# Minibinder design against glycine cleavage system H protein

The target was the glycine cleavage system H protein of Clavibacter sepedonicus, a member of the family of lipoyl carrier proteins used in glycine breakdown. The site was a glutamate-rich surface of strands and loops, interspersed with hydrophobic side chains and bordered by a short helix.

Target sequence: MTDQTSLQYTAEHEWVLIDGDVATVGITSYAADKLGDVVFVELPAVGDELAGGSVVGEIESTKSVGELFAPIDGTVTEVNDDVVASPDLVNSDPFGAGWLVKVRFEALPTLLSHDEYVALVGE

The binder had 68 residues, with a short N-terminal strand followed by three helices.

Starting sequence: LRFYSKEEYRALYPRAEAASRRLTPDIRSLEEARRRFRRLIRAAKNEEEERLLSKAYRIFRRRWIANQ

Backbone model:
């Protein structure tokens, strides 16, 4: 069970779960709803180096495409093969089974708290 | 996420594919390509050029991995 109030966020609707030096990354339900029915997910590969703020993947729905931003500098340590095989997990369980990548990082950037993110999206 | 329409995506893809091939002659490693595209993206004049270059890199990466 993922507690949304314990997550950190980007202004681009990515959520980040920090556990030691590993960050788990996904998109929020707001973003998934804005996309619509997700039909395709392209993610980086294990071992890829990510630069925070850069586009590292994409999520395609029946009506739109979202370019996925890396929330943090680091190296991809895990990719969610389940979401690549079953993209609708992004819609049905964005904060749980719909997670996208895990990244090992050294420096934690400034991210938004849950309250800051809610204020941003008008919730 | 940066959102764009299916129409915008469809227009982008052929240009990004052409750029992918044009900008990667003599690339010998994926890390070399990543550095080149990072530099090009940093120098992009606008968001449209940034999208083109970002997609071009991902097209190159997919092709590179498939050929290993």
């Amino acid at each position: 069970m993922t507690d949304q109030t314990s997550l950190q966020y980007t202004a681009e609707h990515e959520w980040v779960l920090i556990d030691g030096d590993v960050a788990t990354v996904g998109i929020t339900s707001y973003a998934a709803d804005k996309l619509g029915d997700v039909v395709f997910v392209e993610l980086p590969a294990v071992g890829d180096e990510l630069a925070g703020g850069s586009v590292v993947g994409e999520i395609e729905s029946t009506k739109s495409v979202g370019e996925l931003f890396a929330p943090i500098d680091g190296t991809v340590t895990e990719v969610n093969d389940d979401v690549v095989a079953s993209p609708d997990l992004v819609n049905s369980d964005p904060f749980g089974a719909g997670w996208l990548v895990k990244v090992r990082f050294e420096a934690l950037p400034t991210l938004l708290s849950h309250d800051e993110y809610v204020a941003l999206v008008g919730e | 996420l940066r959102f764009y329409s299916k129409e915008e995506y469809r227009a982008l893809y052929p240009r990004a594919e052409a750029a992918s091939r044009r900008l990667t002659p003599d690339i010998r490693s994926l890390e070399e390509a990543r550095r080149r595209f990072r530099r090009l993206i940093r120098a992009a004049k606008n968001e449209e050029e940034e999208r083109l270059l970002s997609k071009a890199y991902r097209i190159f990466r997919r092709r590179w991995i498939a050929n290993q």

All structures and binding outcomes here came from computer models of the complex, and none was measured. Each variant was made by mutating the baseline, meaning the best binder up to that point, and was compared with it.

1. With Lys6Leu, the binder was expected to bind about as tightly. In the first helix, Lys6 had formed a salt bridge with target Glu60 and a hydrogen bond to the backbone of target Ser61. Leucine gave up both, but lay against target Thr62, Lys63 and Ser64 and made a backbone hydrogen bond with that lysine. The new loop contacts may have offset the lost charge pair. The baseline was unchanged.

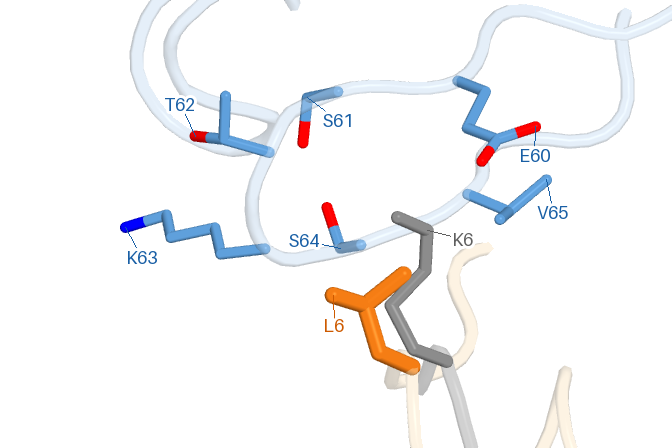
Lys6Leu beside target Glu60 through Val65, with the old side chain in gray, the new one in orange and target residues in blue. Throughout, dashed lines are the polar contacts of just the one model drawn; a bond that most other predictions lack is treated as absent in the text.

2. For Lys6Leu + Ala19Leu + Leu53Tyr, predicted affinity was essentially flat. Leu6 again lacked the salt bridge while still touching target Lys63 and Ser64. Binder positions 19 and 53, in the first and third helices, had no consistent contact with the target before or after. The mutations were not kept.

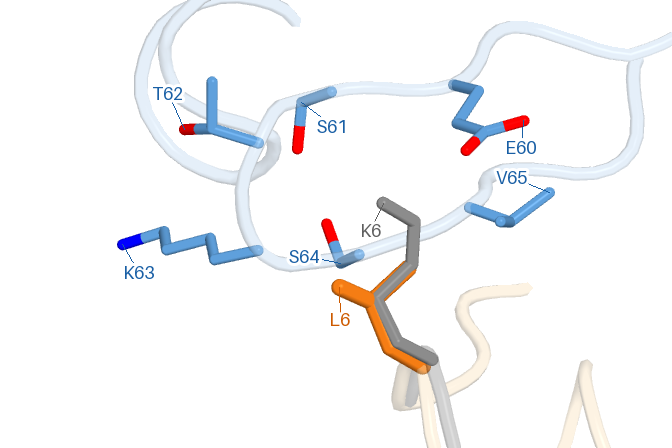
Lys6Leu next to the target segment from Glu60 to Val65.

3. Against the baseline, Lys6Asp + Tyr9Phe + Leu30Pro + Arg61Tyr lost heavily on predicted affinity and was dropped. The binder could not be placed reliably, so only the old contacts offered clues. Lys6 and Arg61 had paired with target Glu60 and Asp48, and Tyr9 had hydrogen-bonded to target Glu58. Aspartate may have been repelled by this acidic surface, phenylalanine lacked the hydroxyl, and proline could have disturbed the second helix, but these effects were not separated.

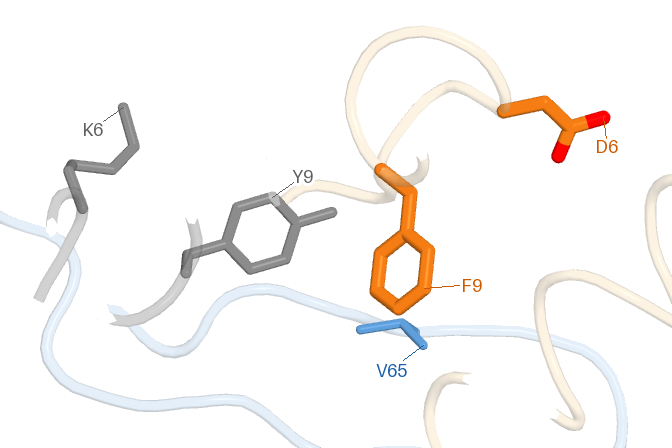
Lys6Asp and Tyr9Phe near target Val65, with the old binder superimposed on the new pose.

4. Next to the baseline, the Glu32Ala variant was predicted to bind about equally well. Neither side chain at this second-helix position engaged the target. Elsewhere, target Glu60 exchanged its salbridge partner, binder Lys6, for a hydrogen bond with binder Tyr9. The starting design remained the baseline.

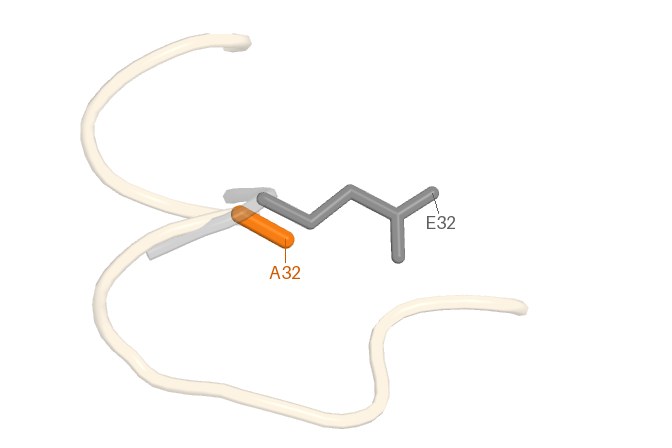
Glu32Ala, with no target residue near enough to show.

5. Following Leu12Phe + Ala19Leu + Pro25Ala + Glu50Asn, modelled affinity increased, and this variant became the baseline. In the third helix, Glu50 had made no lasting contact, whereas Asn50 hydrogen-bonded to target Ser54 and the backbone of target Val55. A neutral amide, able to donate hydrogen bonds, plausibly suited an acidic target better than a carboxylate. Binder Phe12 only grazed target Glu67, and positions 19 and 25 stayed off the interface. Asn50 made the clearest new contacts, but was not tested alone.

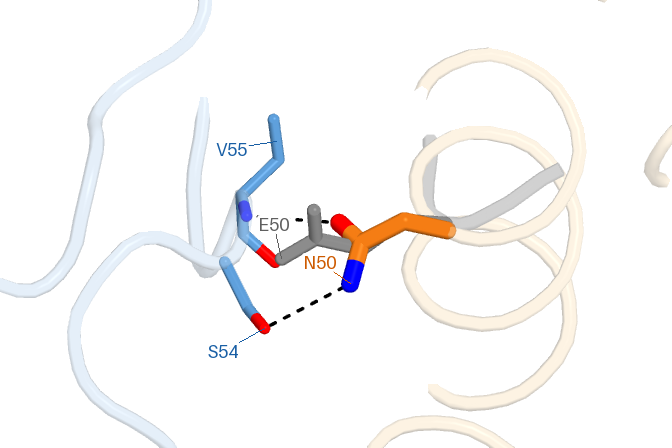
Glu50Asn with target Ser54 and Val55, the old binder overlaid on the new pose.

6. Asn50Gln + Lys55Asn + Arg61Phe sharply lowered predicted affinity and was discarded. No dependable model of the complex emerged. In the baseline, all three positions had tied the third helix to the target: Asn50 through its hydrogen bonds, Lys55 through salt bridges with target Glu42 and Glu58, and Arg61 through one with target Asp48. Removing two positive charges was a likely cost, and the longer glutamine may have fitted poorly.

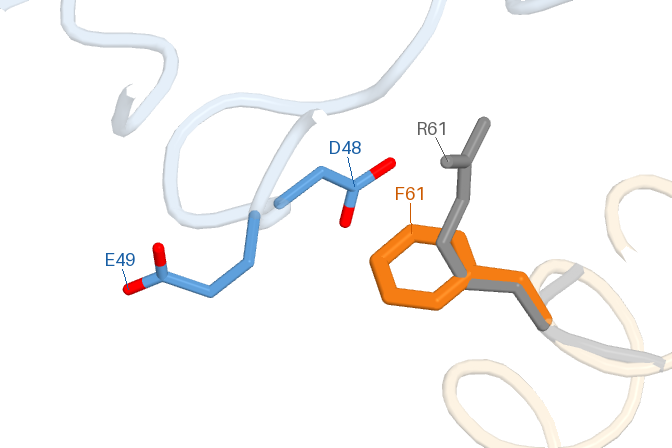
Arg61Phe near target Asp48 and Glu49, with the old binder aligned to the new pose.

7. With Tyr9Leu + Glu32Ala, the binder was expected to bind less tightly, and the baseline stood. Tyr9 had rested against target Val65, which the smaller leucine scarcely reached. Position 32 again made no contact. Since Glu32Ala alone had been neutral on the earlier baseline, loss of the tyrosine was the likelier cause.

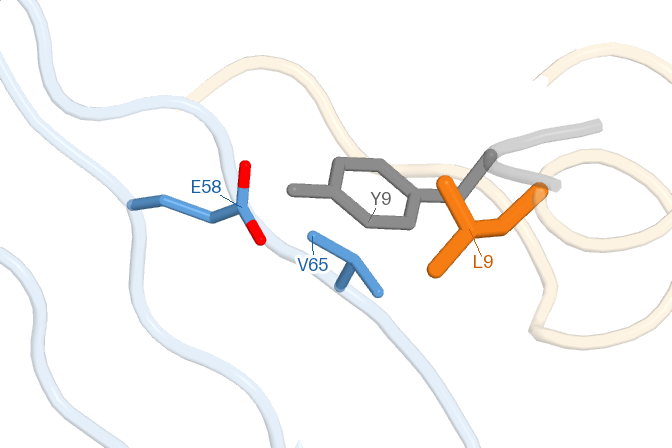
Tyr9Leu beside target Glu58 and Val65.

8. For Lys6Leu + Phe12Leu + Leu19Ala + Thr24Ser, computed affinity went down, and the variant was set aside. Position 6 lost its salt bridge to target Glu60, and position 12 its faint contact with target Glu67, while positions 19 and 24 remained off the interface. Binder Arg38 also lost its pairing with target Glu49, though binder Arg58 gained one with target Glu67. Lys6Leu had been tolerated before, which suggested a cost among the other three mutations.

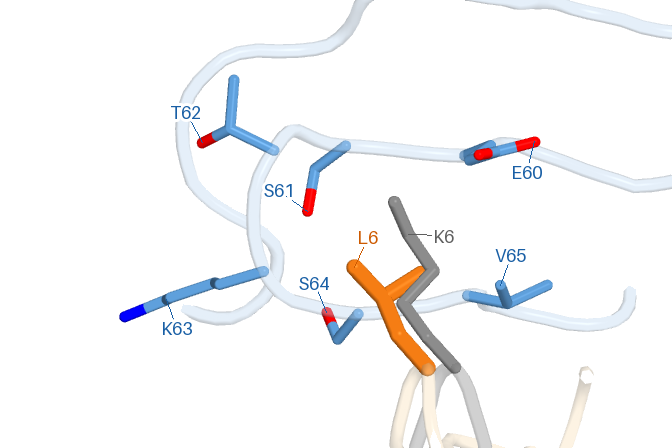
Lys6Leu shown with target residues Glu60 to Val65.

9. Against the baseline, Tyr13Leu + Arg21Ile won on predicted affinity and was carried forward. Neither first-helix position had a persistent target contact in either form. Binder Tyr9 gained packing against target Glu67, while binder Lys55 lost packing against target Glu58. These small shifts did not explain the gain.

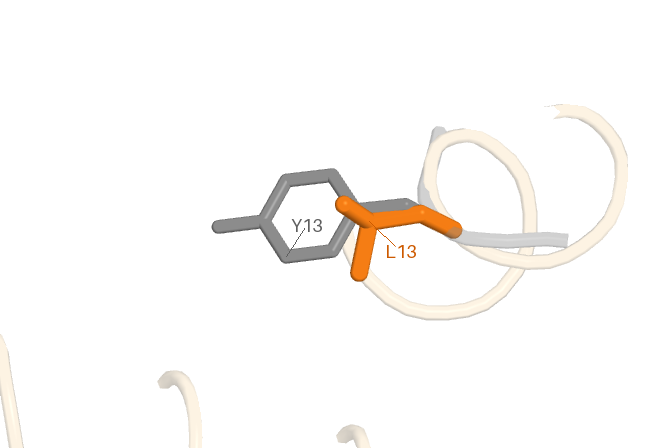
Tyr13Leu, with no target residue close enough to appear.

10. Next to the baseline, Lys6Leu + Trp64Phe was modelled as binding about equally well and was not adopted. Leu6 kept contact with target Lys63 and Ser64 without lysine's bonds to target Glu60 and Ser61, again suggesting that those bonds were dispensable. Neither aromatic residue at position 64, in the third helix, engaged the target.

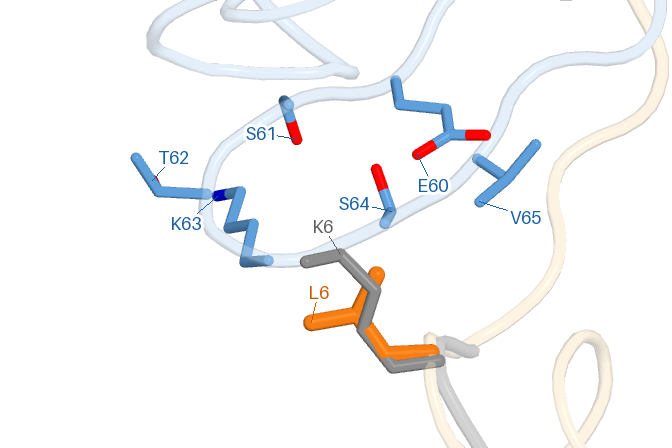
Lys6Leu alongside the target stretch spanning Glu60 and Val65.

11. Following Arg28Ser + Leu53Tyr + Trp64Phe, predicted affinity increased, giving a new baseline. Loop position 28 and the two third-helix positions made no regular target contact before or after, so the contacts offered no explanation. Leu53Tyr and Trp64Phe had each appeared in a neutral variant, but in different combinations, so Arg28Ser could not be given sole credit.

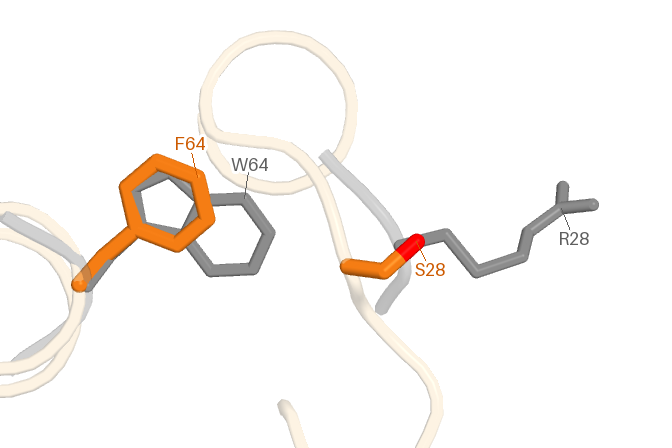
Arg28Ser and Trp64Phe, with no target residue within drawing range.

12. Phe12Leu + Leu13Tyr + Leu19Ala + Asn50Glu greatly lowered modelled affinity and was not kept. All four mutations restored starting residues. Glu50 lost asparagine's hydrogen bonds to target Ser54 and Val55, and Leu12 no longer brushed target Glu67. This was consistent with a role for Asn50, although positions 13 and 19 might have mattered indirectly, through the binder's own packing.

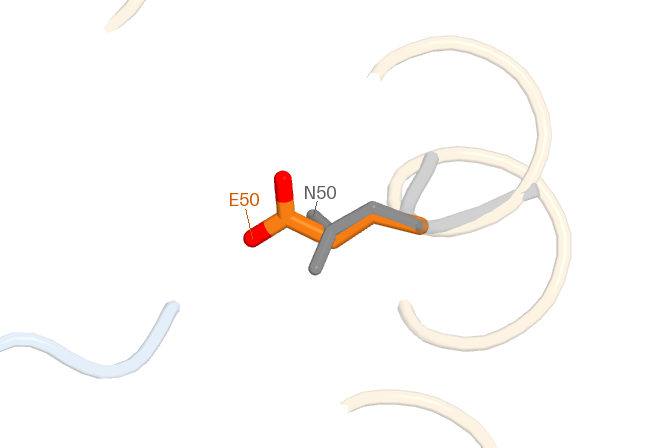
Asn50Glu, with the old binder overlaid on the new pose and no target residue near enough to show.

13. With Tyr9Arg + Ile41Leu + Ser54Tyr, the binder was expected to bind far less tightly, so the baseline was retained. Arg9 formed salt bridges with target Glu58 and Glu60 but lost tyrosine's packing against target Glu58, Val65 and Glu67. Binder Ser54 had hydrogen-bonded to the backbone of target Val55; Tyr54 instead spread over target Val55 through Glu58 and bonded to target Glu42 and Val56. Position 41 remained marginal, while binder Phe3 and Lys6 lost some packing. The new side chains may have unsettled the overall fit despite their added bonds.

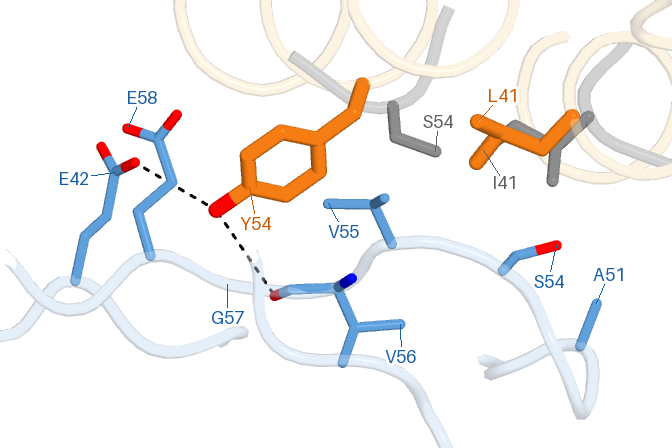
Ser54Tyr and Ile41Leu with target Glu42, Ala51 and Ser54 through Glu58.

14. For Leu1Ile, predicted affinity stayed about level, and leucine was retained. Both N-terminal residues used their backbone to hydrogen-bond with target Glu12 and Glu14, and both sat against target Ile27, Gly66 and Leu68. Isoleucine traded contact with target Leu35 for target Ile59 and Glu67. This largely hydrophobic patch apparently accepted either shape.

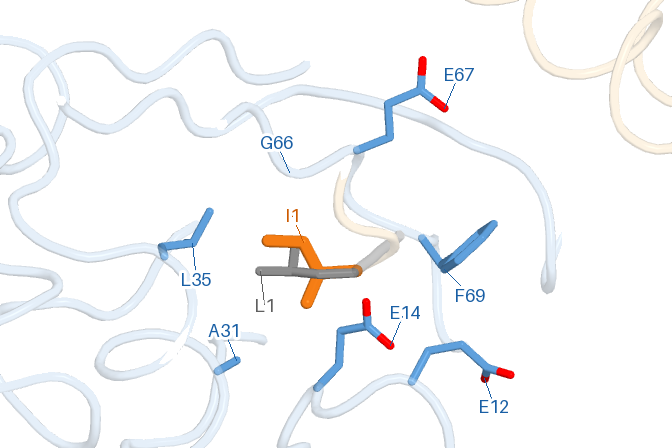
Leu1Ile among target Glu12, Glu14, Ala31, Leu35, Gly66, Glu67 and Phe69.

15. Against the baseline, Arg38Tyr won narrowly on predicted affinity and was adopted. In the second helix, Arg38 had formed a salt bridge with target Glu49. Tyrosine lost the charge pair but still lay against that glutamate and also reached target Ala51. The ring's broader packing may have slightly outweighed the salt bridge.

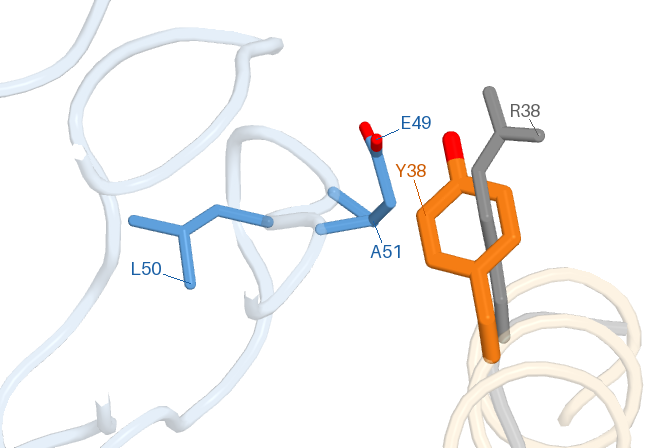
Arg38Tyr beside target Glu49, Leu50 and Ala51.

16. Next to the baseline, Tyr38Lys + Arg51Asn + Arg62Asn was predicted to bind much worse and was dropped. Lys38 held none of tyrosine's contacts. Asn51 only skimmed target Val55 and Glu67, where arginine had formed a salt bridge with the latter, and Asn62 replaced a salt bridge to target Glu42 with a hydrogen bond. Lost packing and the reduced reach and charge of the third helix probably contributed, in unknown shares.

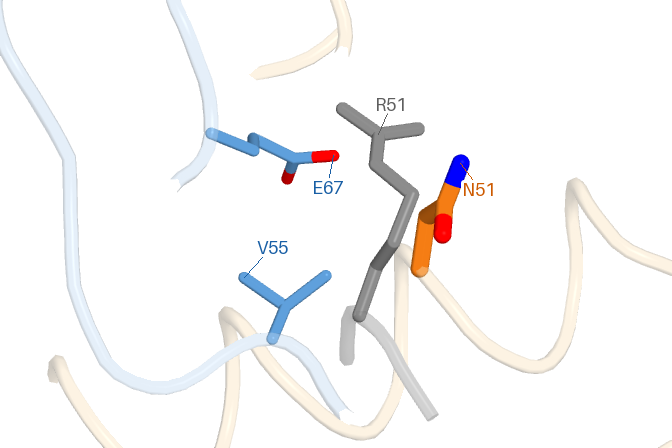
Arg51Asn near target Val55 and Glu67.

The best design was variant 15, which carried forward the mutations of variants 5, 9 and 11. It was predicted to bind far better than the starting design, and its interface was modelled with confidence.

Final sequence: LRFYSKEEYRAFLPRAEALSIRLTADISSLEEARRRFYRLIRAAKNEEENRLYSKAYRIFRRRFIANQ

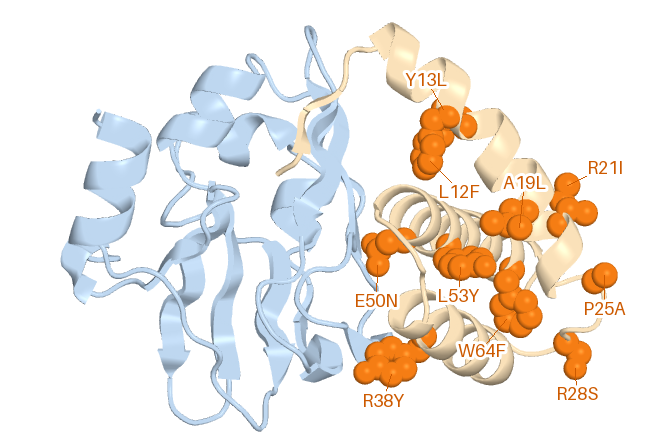
The whole final complex, with the target in pale blue, the binder in pale orange and side chains that differ from the start as orange spheres.

At the binder's N terminus, the predictions favored leucine or isoleucine at position 1, Phe3 against target Lys34 and Leu35, and backbone pairing of Arg2 and Tyr4 with target Glu67 and Val65, although positions 2 to 4 were never varied. Position 6 accepted lysine or leucine. Tyrosine appeared best at position 9, since every variant replacing it fared worse, and was slightly preferred to arginine at position 38.

Along the third helix, the predictions favored small, neutral hydrogen-bonding residues, binder Asn50 and Ser54, against the backbone of target Val55. They also favored long, positive side chains at positions 51, 55, 58, 61 and 62, facing target Glu42, Asp48, Glu58 and Glu67. The changes to avoid, all inferred from combined mutations, were removal of those charges, an acid at position 6 or 50, a bulky residue at position 54 and proline in the second helix. Positions away from the interface also deserved attention, as two predicted gains came entirely from them.